The surface that the nanobody covered combined a patch of β-strands, bearing small hydrophobic side chains and a lysine, with adjoining loops rich in acidic residues. It belonged to the copper chaperone PCu(A)C from Caulobacterales.

Target sequence: MRGWMALALLAVALSGCATAPTPMTWAFSADRQEGAKLALGVPDTDDVLLVAVCEPQSGEISLTIVGRPNDAAVLELHSGKIWQRYAGAGIGGGDSIVGAMDIQFHLRADDPVLAQVADTGELTLVLGARRQILPNGFASEHDFITACRARP

Starting nanobody: ELQLVESGGGLVQAGGSLTVSCAASGFTFSDYTMGWSRQAPGKERELVAGITSTGRTLYADTVKGRFTISRDNAKNTLYLQMNSLKPEDTAMYYCARGAFNFGLHLWLFDYWGQGTQVTVSG

This is the structural model for those sequences.
């Protein structure tokens, strides 16, 4: 008696035919010899979007965006309404197994945008024309940024 | 105590073959991404091969088709079989353990062995 309502529900159910991409996962590691590390990538692959490293309590963070060769780059980090620009330079692929150039940026752990990331897990990257809202990785982002903060 | 101990390096003629190995201890070997890097005199260290905990492999373009990385989780041992060796393959070869189960960048490795020297003459 209501078969045309069933057809509308079937159309909604069939809209999910596209394959879902494998989600990126945040990871955090701290080691006495290698320092603190934060990365975002696809597990069990070489797909890495970013790597951040610091000597704990140094206040200095090195952020690398993977796979952007030969561009002089300006990165914006956004968290909520707070944002900051960073200038970077391409580095050779000596740190990558495939030799692709990466772009490295120097951040301070006490930058206001990083305080917001540590509190909320919200982070958006803007690099060139590319704007990318990252998955929320609150625990990993919080622990990394906290580890990197300079000693008083 | 975490240890990575490389062995099997030596002198070999160009076109020859050599296998280097890495004995791992002090951690659950099967849970970690592992890799090989090398450093030639006066050159920067470079990654040459990696293998994930599930056995997925990746190679640098300069060694692809000539080198084979493998792992034996029962023996806690990582291998690099090197064939068709060239003088430019001369380097100290280092075993490395990944901090995560993804990515094959030097910054993602958190422990390194002492290295084993491979010298290719001719």
């Amino acid at each position: 008696m209501r078969g045309w309502m069933a057809l509308a529900l079937l159309a909604v159910a069939l809209s999910g035919c596209a394959t879902a991409p494998t989600p990126m996962t945040w990871a955090f590691s701290a080691d006495r010899q290698e320092g603190a590390k934060l990365a975002l990538g696809v597990p069990d692959t070489d797909d890495v979007l970013l790597v951040a490293v610091c000597e704990p309590q140094s206040g200095e963070i090195s952020l690398t965006i993977v796979g952007r060769p030969n561009d002089a780059a300006v990165l914006e980090l956004h968290s909520g309404k707070i944002w900051q620009r960073y200038a970077g330079a391409g580095i050779g692929g000596g740190d990558s197994i495939v030799g692709a150039m990466d772009i490295q940026f120097h951040l301070r752990a006490d930058d206001p945008v990083l305080a917001q990331v540590a509190d909320t897990g919200e982070l958006t990257l803007v690099l060139g024309a590319r704007r990318q809202i990252l998955p929320n990785g609150f625990a990993s982002e919080h622990d990394f940024i906290t580890a990197c903060r300079a000693r008083p | 105590e975490l240890q990575l101990v490389e062995s099997g390096g030596g002198l070999v003629q160009a076109g020859g073959s050599l296998t280097v190995s890495c004995a791992a201890s002090g951690f659950t070997f099967s849970d970690y991404t592992m890799g090989w890097s090398r450093q030639a005199p006066g050159k920067e260290r470079e990654l040459v091969a990696g293998i994930t905990s599930t056995g997925r492999t990746l190679y640098a373009d300069t060694v692809k088709g000539r080198f084979t990385i493998s792992r034996d989780n029962a023996k806690n041992t990582l291998y690099l079989q090197m064939n068709s060796l060239k003088p430019e393959d001369t380097a100290m070869y280092y075993c490395a353990r990944g901090a995560f189960n993804f990515g094959l960048h030097l910054w993602l490795f958190d422990y390194w062995g002492q290295g084993t020297q491979v010298t290719v003459s001719g």

All complexes were modelled, and the outcomes drawn from them were predictions, not measurements. Numbering ran sequentially along each chain, without an antibody scheme. Every swap was made in the binder, on the best design so far, called the template.

The first mutant, G103Y/L104T, altered a CDR3 glycine whose backbone hydrogen-bonded to that of target T45 and a leucine resting against target D46. Predicted affinity was lower. The mutant could not be placed reliably, possibly because the loop needed glycine's flexibility, although either swap could have been responsible.

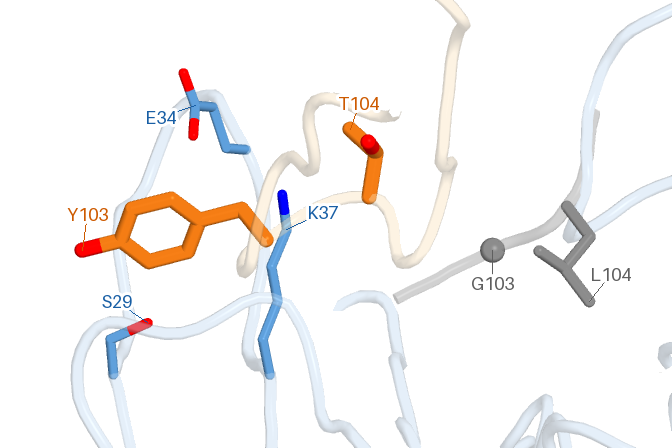
G103Y/L104T near target S29, E34 and K37, with the template overlaid on the mutant pose, old side chains gray, new ones orange and target residues blue. Dashes in these pictures mark polar contacts in a single prediction; the discussion ignores those that don't recur across predictions.

G103R/L104K put positive charges at the same two positions, beside target T45 and D46. This also lowered predicted affinity. No dependable binding mode emerged, suggesting that charge complementary to the acidic loop could not substitute for local fit.

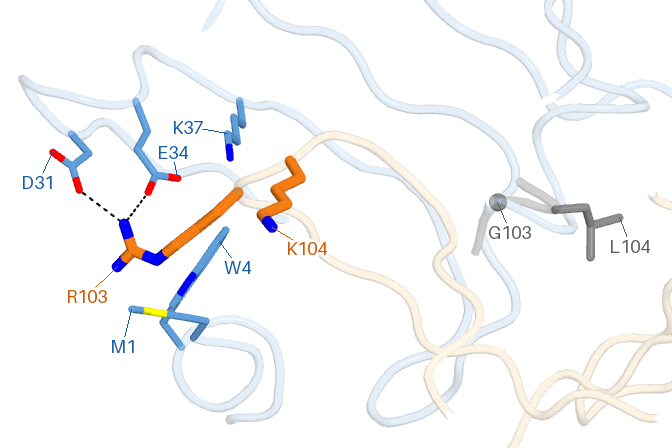
G103R/L104K, with the template overlaid, near target M1, W4, D31, E34 and K37.

F109W enlarged a CDR3 aromatic whose backbone hydrogen-bonded to target K37. Predicted affinity was essentially unchanged, and the template was retained. Tryptophan kept the bond, while binder L47 and L58 lost contact with target I97, and binder H105 with target V66, implying that those contacts contributed little.

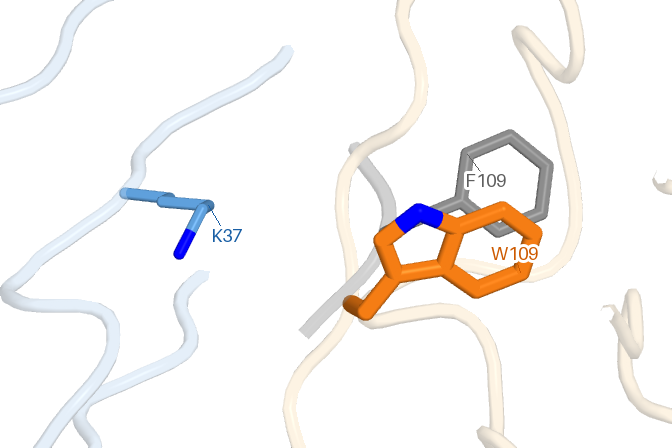
F109W beside target K37.

In L106T, the CDR3 leucine being replaced had lain against target D95 and shared a backbone hydrogen bond with it. The mutant had lower predicted affinity. Its placement was uncertain, and threonine's hydroxyl or β-branching may have disturbed the loop.

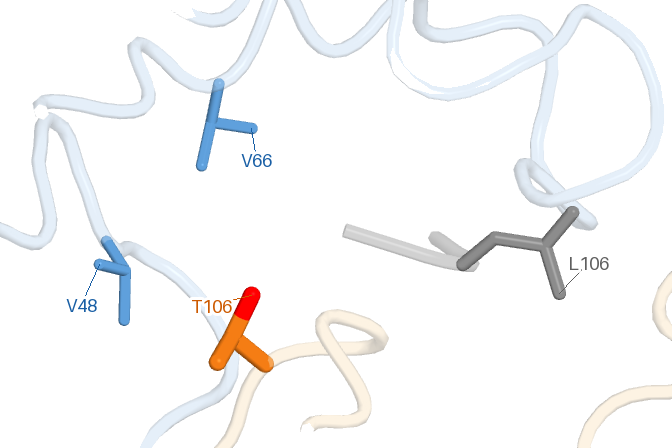
L106T, with the template overlaid, near target V48 and V66.

L106A trimmed the same leucine, next to target D95, to a methyl group. Predicted affinity stayed about level, so the template stood. Alanine still touched target D95 without the backbone bond, suggesting that neither that bond nor leucine's bulk was essential.

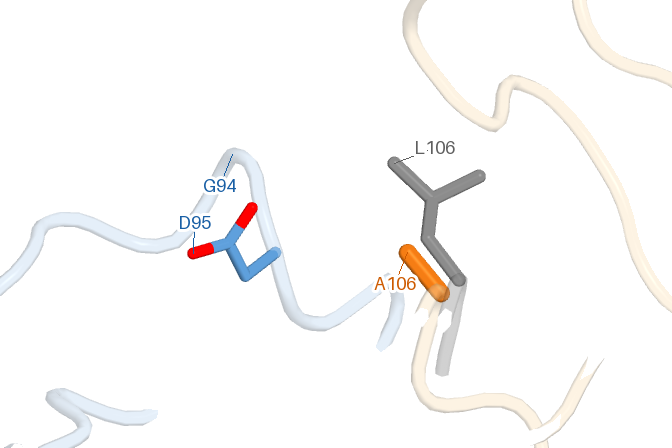
L106A beside target G94 and D95.

Y59A/W107I removed two aromatics: a CDR2 tyrosine that grazed target I97, and a CDR3 tryptophan that contacted target T64 and D95 and bonded through its backbone to target K37. Predicted affinity was far higher, and this mutant became the template. Neither new residue held a steady target contact, but binder L106 gained packing against target V48, V51 and T64, while binder T54 left target D44. Shedding bulk may have let CDR3 settle onto the hydrophobic patch, though neither swap could be credited alone.

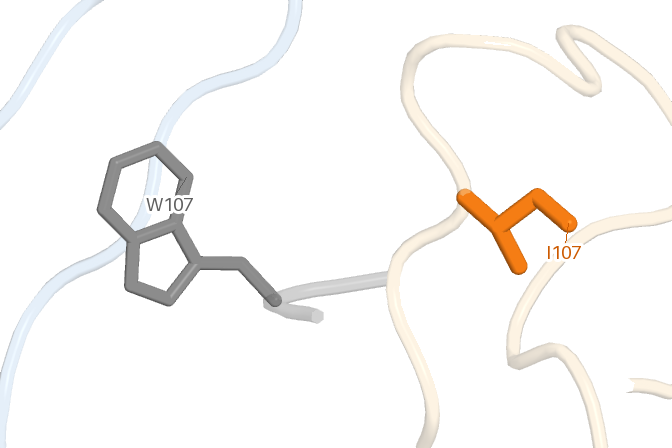
W107I, with the template overlaid and no target residue near enough to draw.

F109Y added a hydroxyl to a phenylalanine that now only brushed target K37. It raised predicted affinity and was carried forward. The pose shifted, and the tyrosine backbone hydrogen-bonded to target K37. In CDR2, T52 met target T45, S53 bonded to target D44, and T54 touched that aspartate again. Binder N101 lost a hydrogen bond to target D44, and binder L106 left target V48 and V51. With no evident partner for the hydroxyl, the benefit probably came from repositioning.

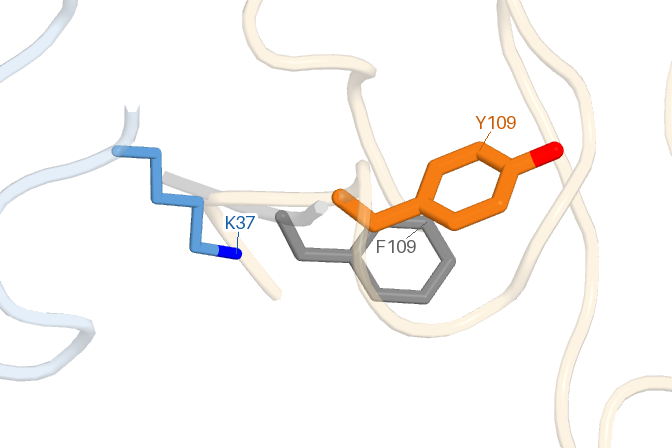
F109Y beside target K37.

L104V/I107V shortened two CDR3 residues. The leucine had contacted target D46, while the isoleucine by now touched target V51 and V53 and made a backbone bond to target K37. Predicted affinity was much lower. Binder V104 reached target D46 and I97, and binder V107 kept its other contacts but lost target V53. Thinner hydrophobic packing was a plausible cause, but the two effects could not be separated.

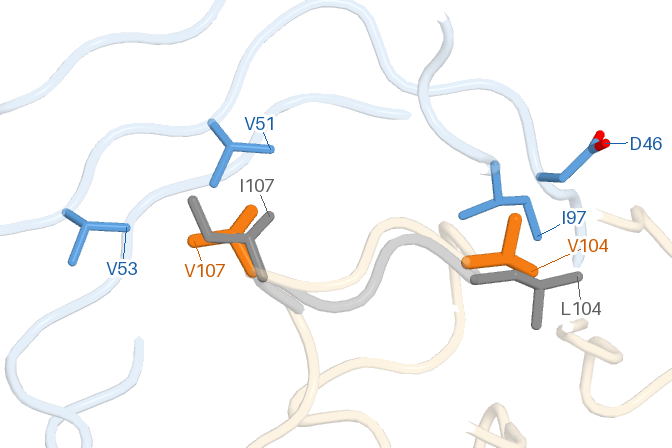
L104V/I107V with target D46, V51, V53 and I97.

R56K/L104V repeated the valine swap beside target D46 and replaced a CDR2 arginine that had no stable target contact. The result was a lower predicted affinity. Yet binder K56 formed a salt bridge with target D46, binder V104 touched target D46 and I97, and binder T54 bonded to the backbone of target D44. These gains did not explain the decline; the shared L104V was a suspect but was never tested alone.

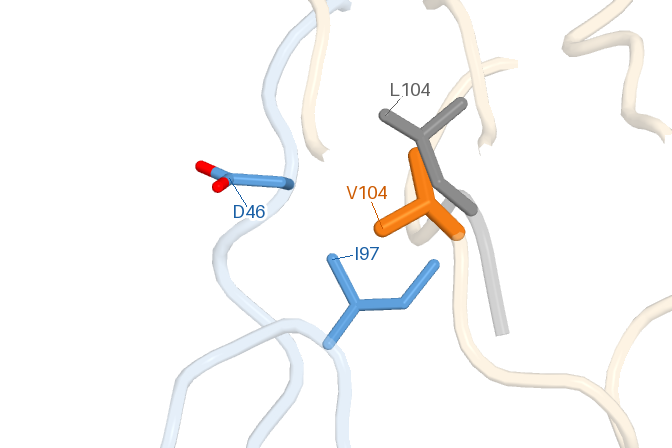
L104V with target D46 and I97.

T54S removed a methyl group from the CDR2 threonine lying against target D44. Predicted affinity was higher, making this the new template. The serine hydrogen-bonded to target D44 through both backbone and side chain, and binder T52 and S53 each gained a bond to it as well. The smaller residue probably let the loop's donors gather around the aspartate.

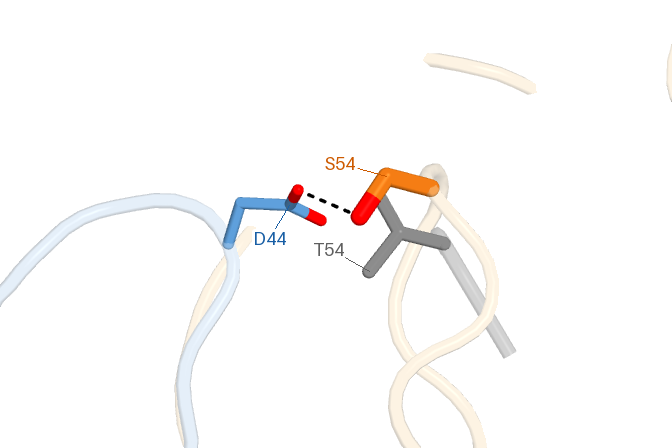
T54S beside target D44.

S54M/N101V replaced that serine, bonded to target D44, and a CDR3 asparagine that touched target P43 and paired with the backbone of target D44. Predicted affinity fell sharply. The model gave no trustworthy pose, plausibly because hydrophobic side chains were ill suited to the polar network around the aspartate.

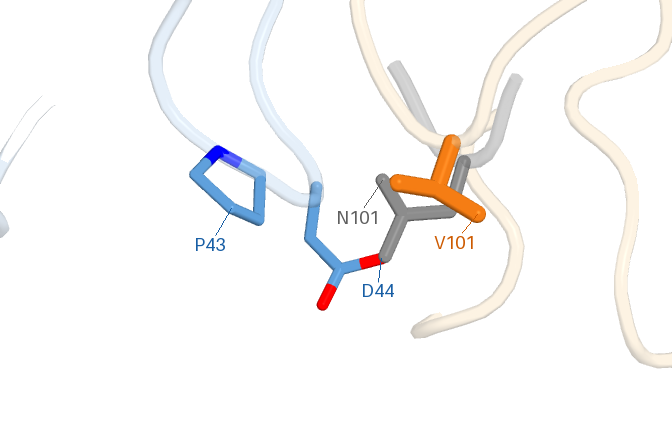
N101V with target P43 and D44.

D110E lengthened a CDR3 aspartate that hydrogen-bonded to target S29 and touched target E34. Predicted affinity came out lower. Glutamate stayed against target E34, and binder H105 gained contact with target V66, but the bond to target S29 disappeared. The extra methylene probably carried the carboxylate out of position.

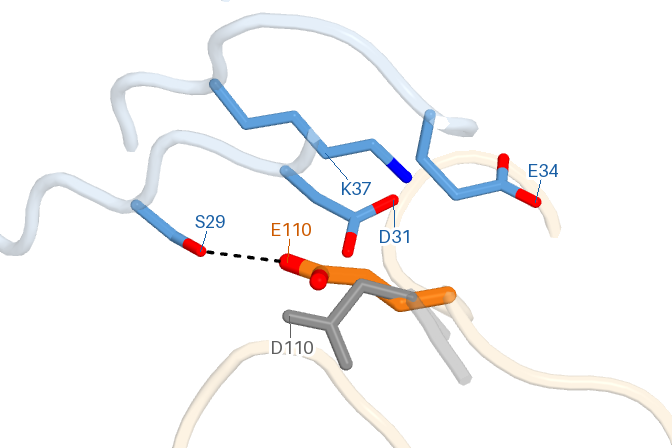
D110E with target S29, D31, E34 and K37.

T52L exchanged a CDR2 threonine that bonded to target D44 and rested against both it and target T45. This swap lowered predicted affinity. Leucine preserved the packing but had no hydroxyl, pointing to the missing hydrogen bond as the cost.

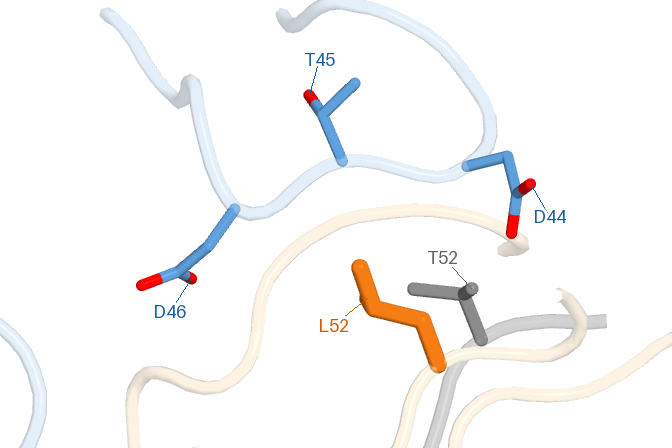
T52L with target D44, T45 and D46.

L104N introduced an amide where leucine had leaned on target D46 and bonded to it through the backbone. Predicted affinity was far lower. The binder adopted a different pose, with the asparagine against target A27. Leucine's shape and nonpolar surface apparently helped seat CDR3, even beside an acidic residue.

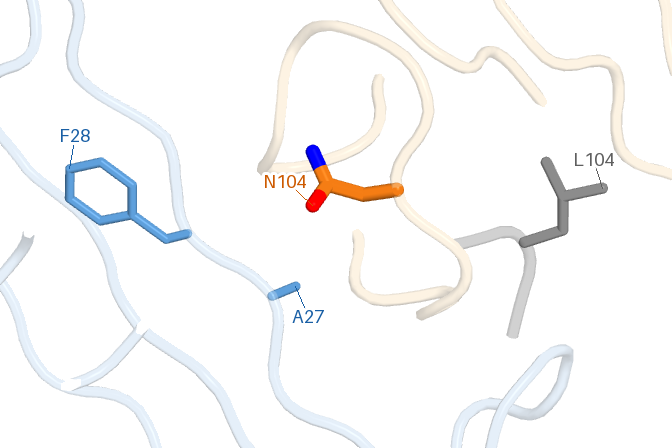
L104N, with the template overlaid, near target A27 and F28.

T52N/D110H changed the threonine bonded to target D44 together with the aspartate bonded to target S29. A large drop in predicted affinity followed. The asparagine bonded to the backbone of target D44, but binder S53 lost its backbone bond to that residue and binder S54 stopped bonding to it. The histidine touched target D31, E34 and K37 without bonding to target S29. Disturbing both polar sites at once probably accounted for the size of the loss.

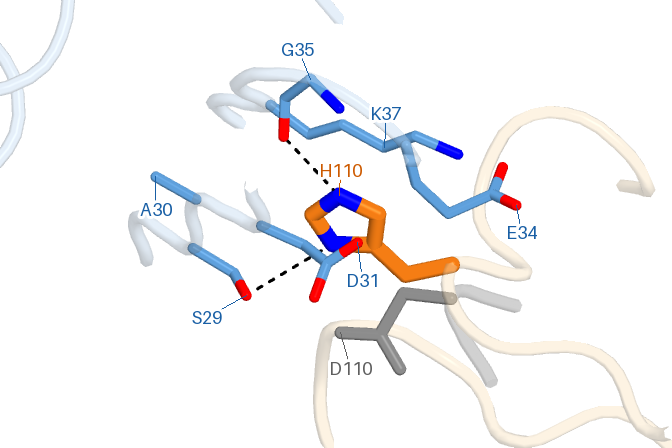
D110H with target S29, D31, E34 and K37.

F102G removed a CDR3 ring that had contacted target A27, A39, L40, G41, V42, P43 and V48. Predicted affinity was much lower. The mutant had no reliable placement, consistent with the loss of a hydrophobic anchor and a loosening of the loop.

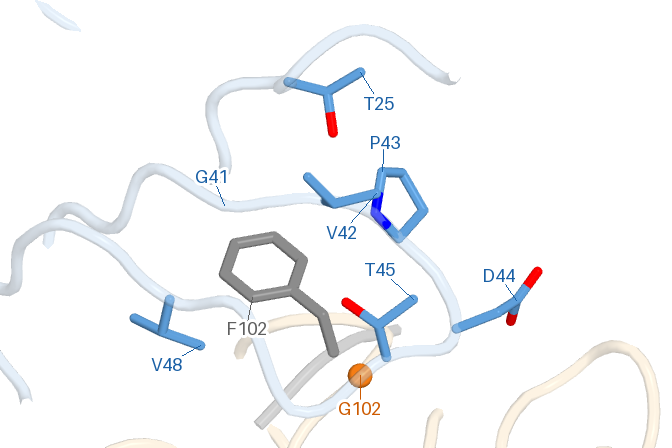
F102G with target T25, the stretch from G41 to T45, and V48.

The best design overall carried T54S/Y59A/W107I/F109Y. Its predicted affinity was far higher than that of the starting nanobody, and its interface was modelled with moderate confidence.

Final nanobody: ELQLVESGGGLVQAGGSLTVSCAASGFTFSDYTMGWSRQAPGKERELVAGITSSGRTLAADTVKGRFTISRDNAKNTLYLQMNSLKPEDTAMYYCARGAFNFGLHLILYDYWGQGTQVTVSG

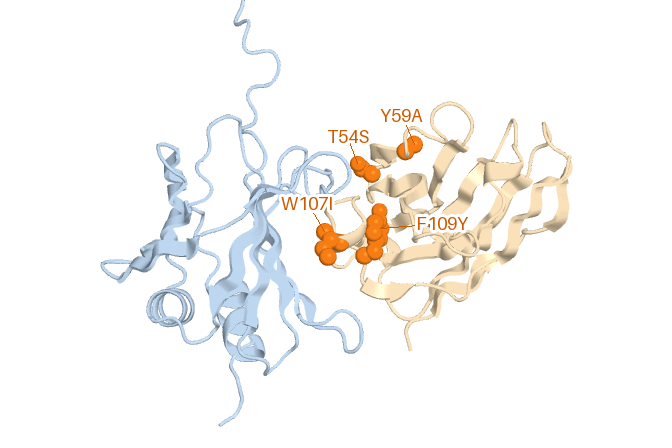
The final complex, with the target pale blue, the binder pale orange and the T54S/Y59A/W107I/F109Y side chains as orange spheres.

The predictions favored a binder that covered the target's strands with hydrophobic CDR3 side chains: aromatics at F100 and F102 over target A27 and A39, and L108 against target V48 and V51, although only F102 among these was varied. Binder I107 and Y109 held target K37 through their backbones, and position 110 was best served by a short aspartate reaching target S29. The target's acidic loop called for small hydroxyl residues at binder positions 52 to 54 around target D44, backbone pairing from binder N101 and G103, and leucine at binder position 104 against target D46.

The swaps to avoid were those that removed the F102 ring, placed large hydrophobic groups among the CDR2 hydroxyls, replaced L104, put threonine at 106 or lengthened D110. Added positive charge and extra contacts did not ensure higher predicted affinity, which appeared to depend more on side chains of a size that let both binder loops sit closely on the target.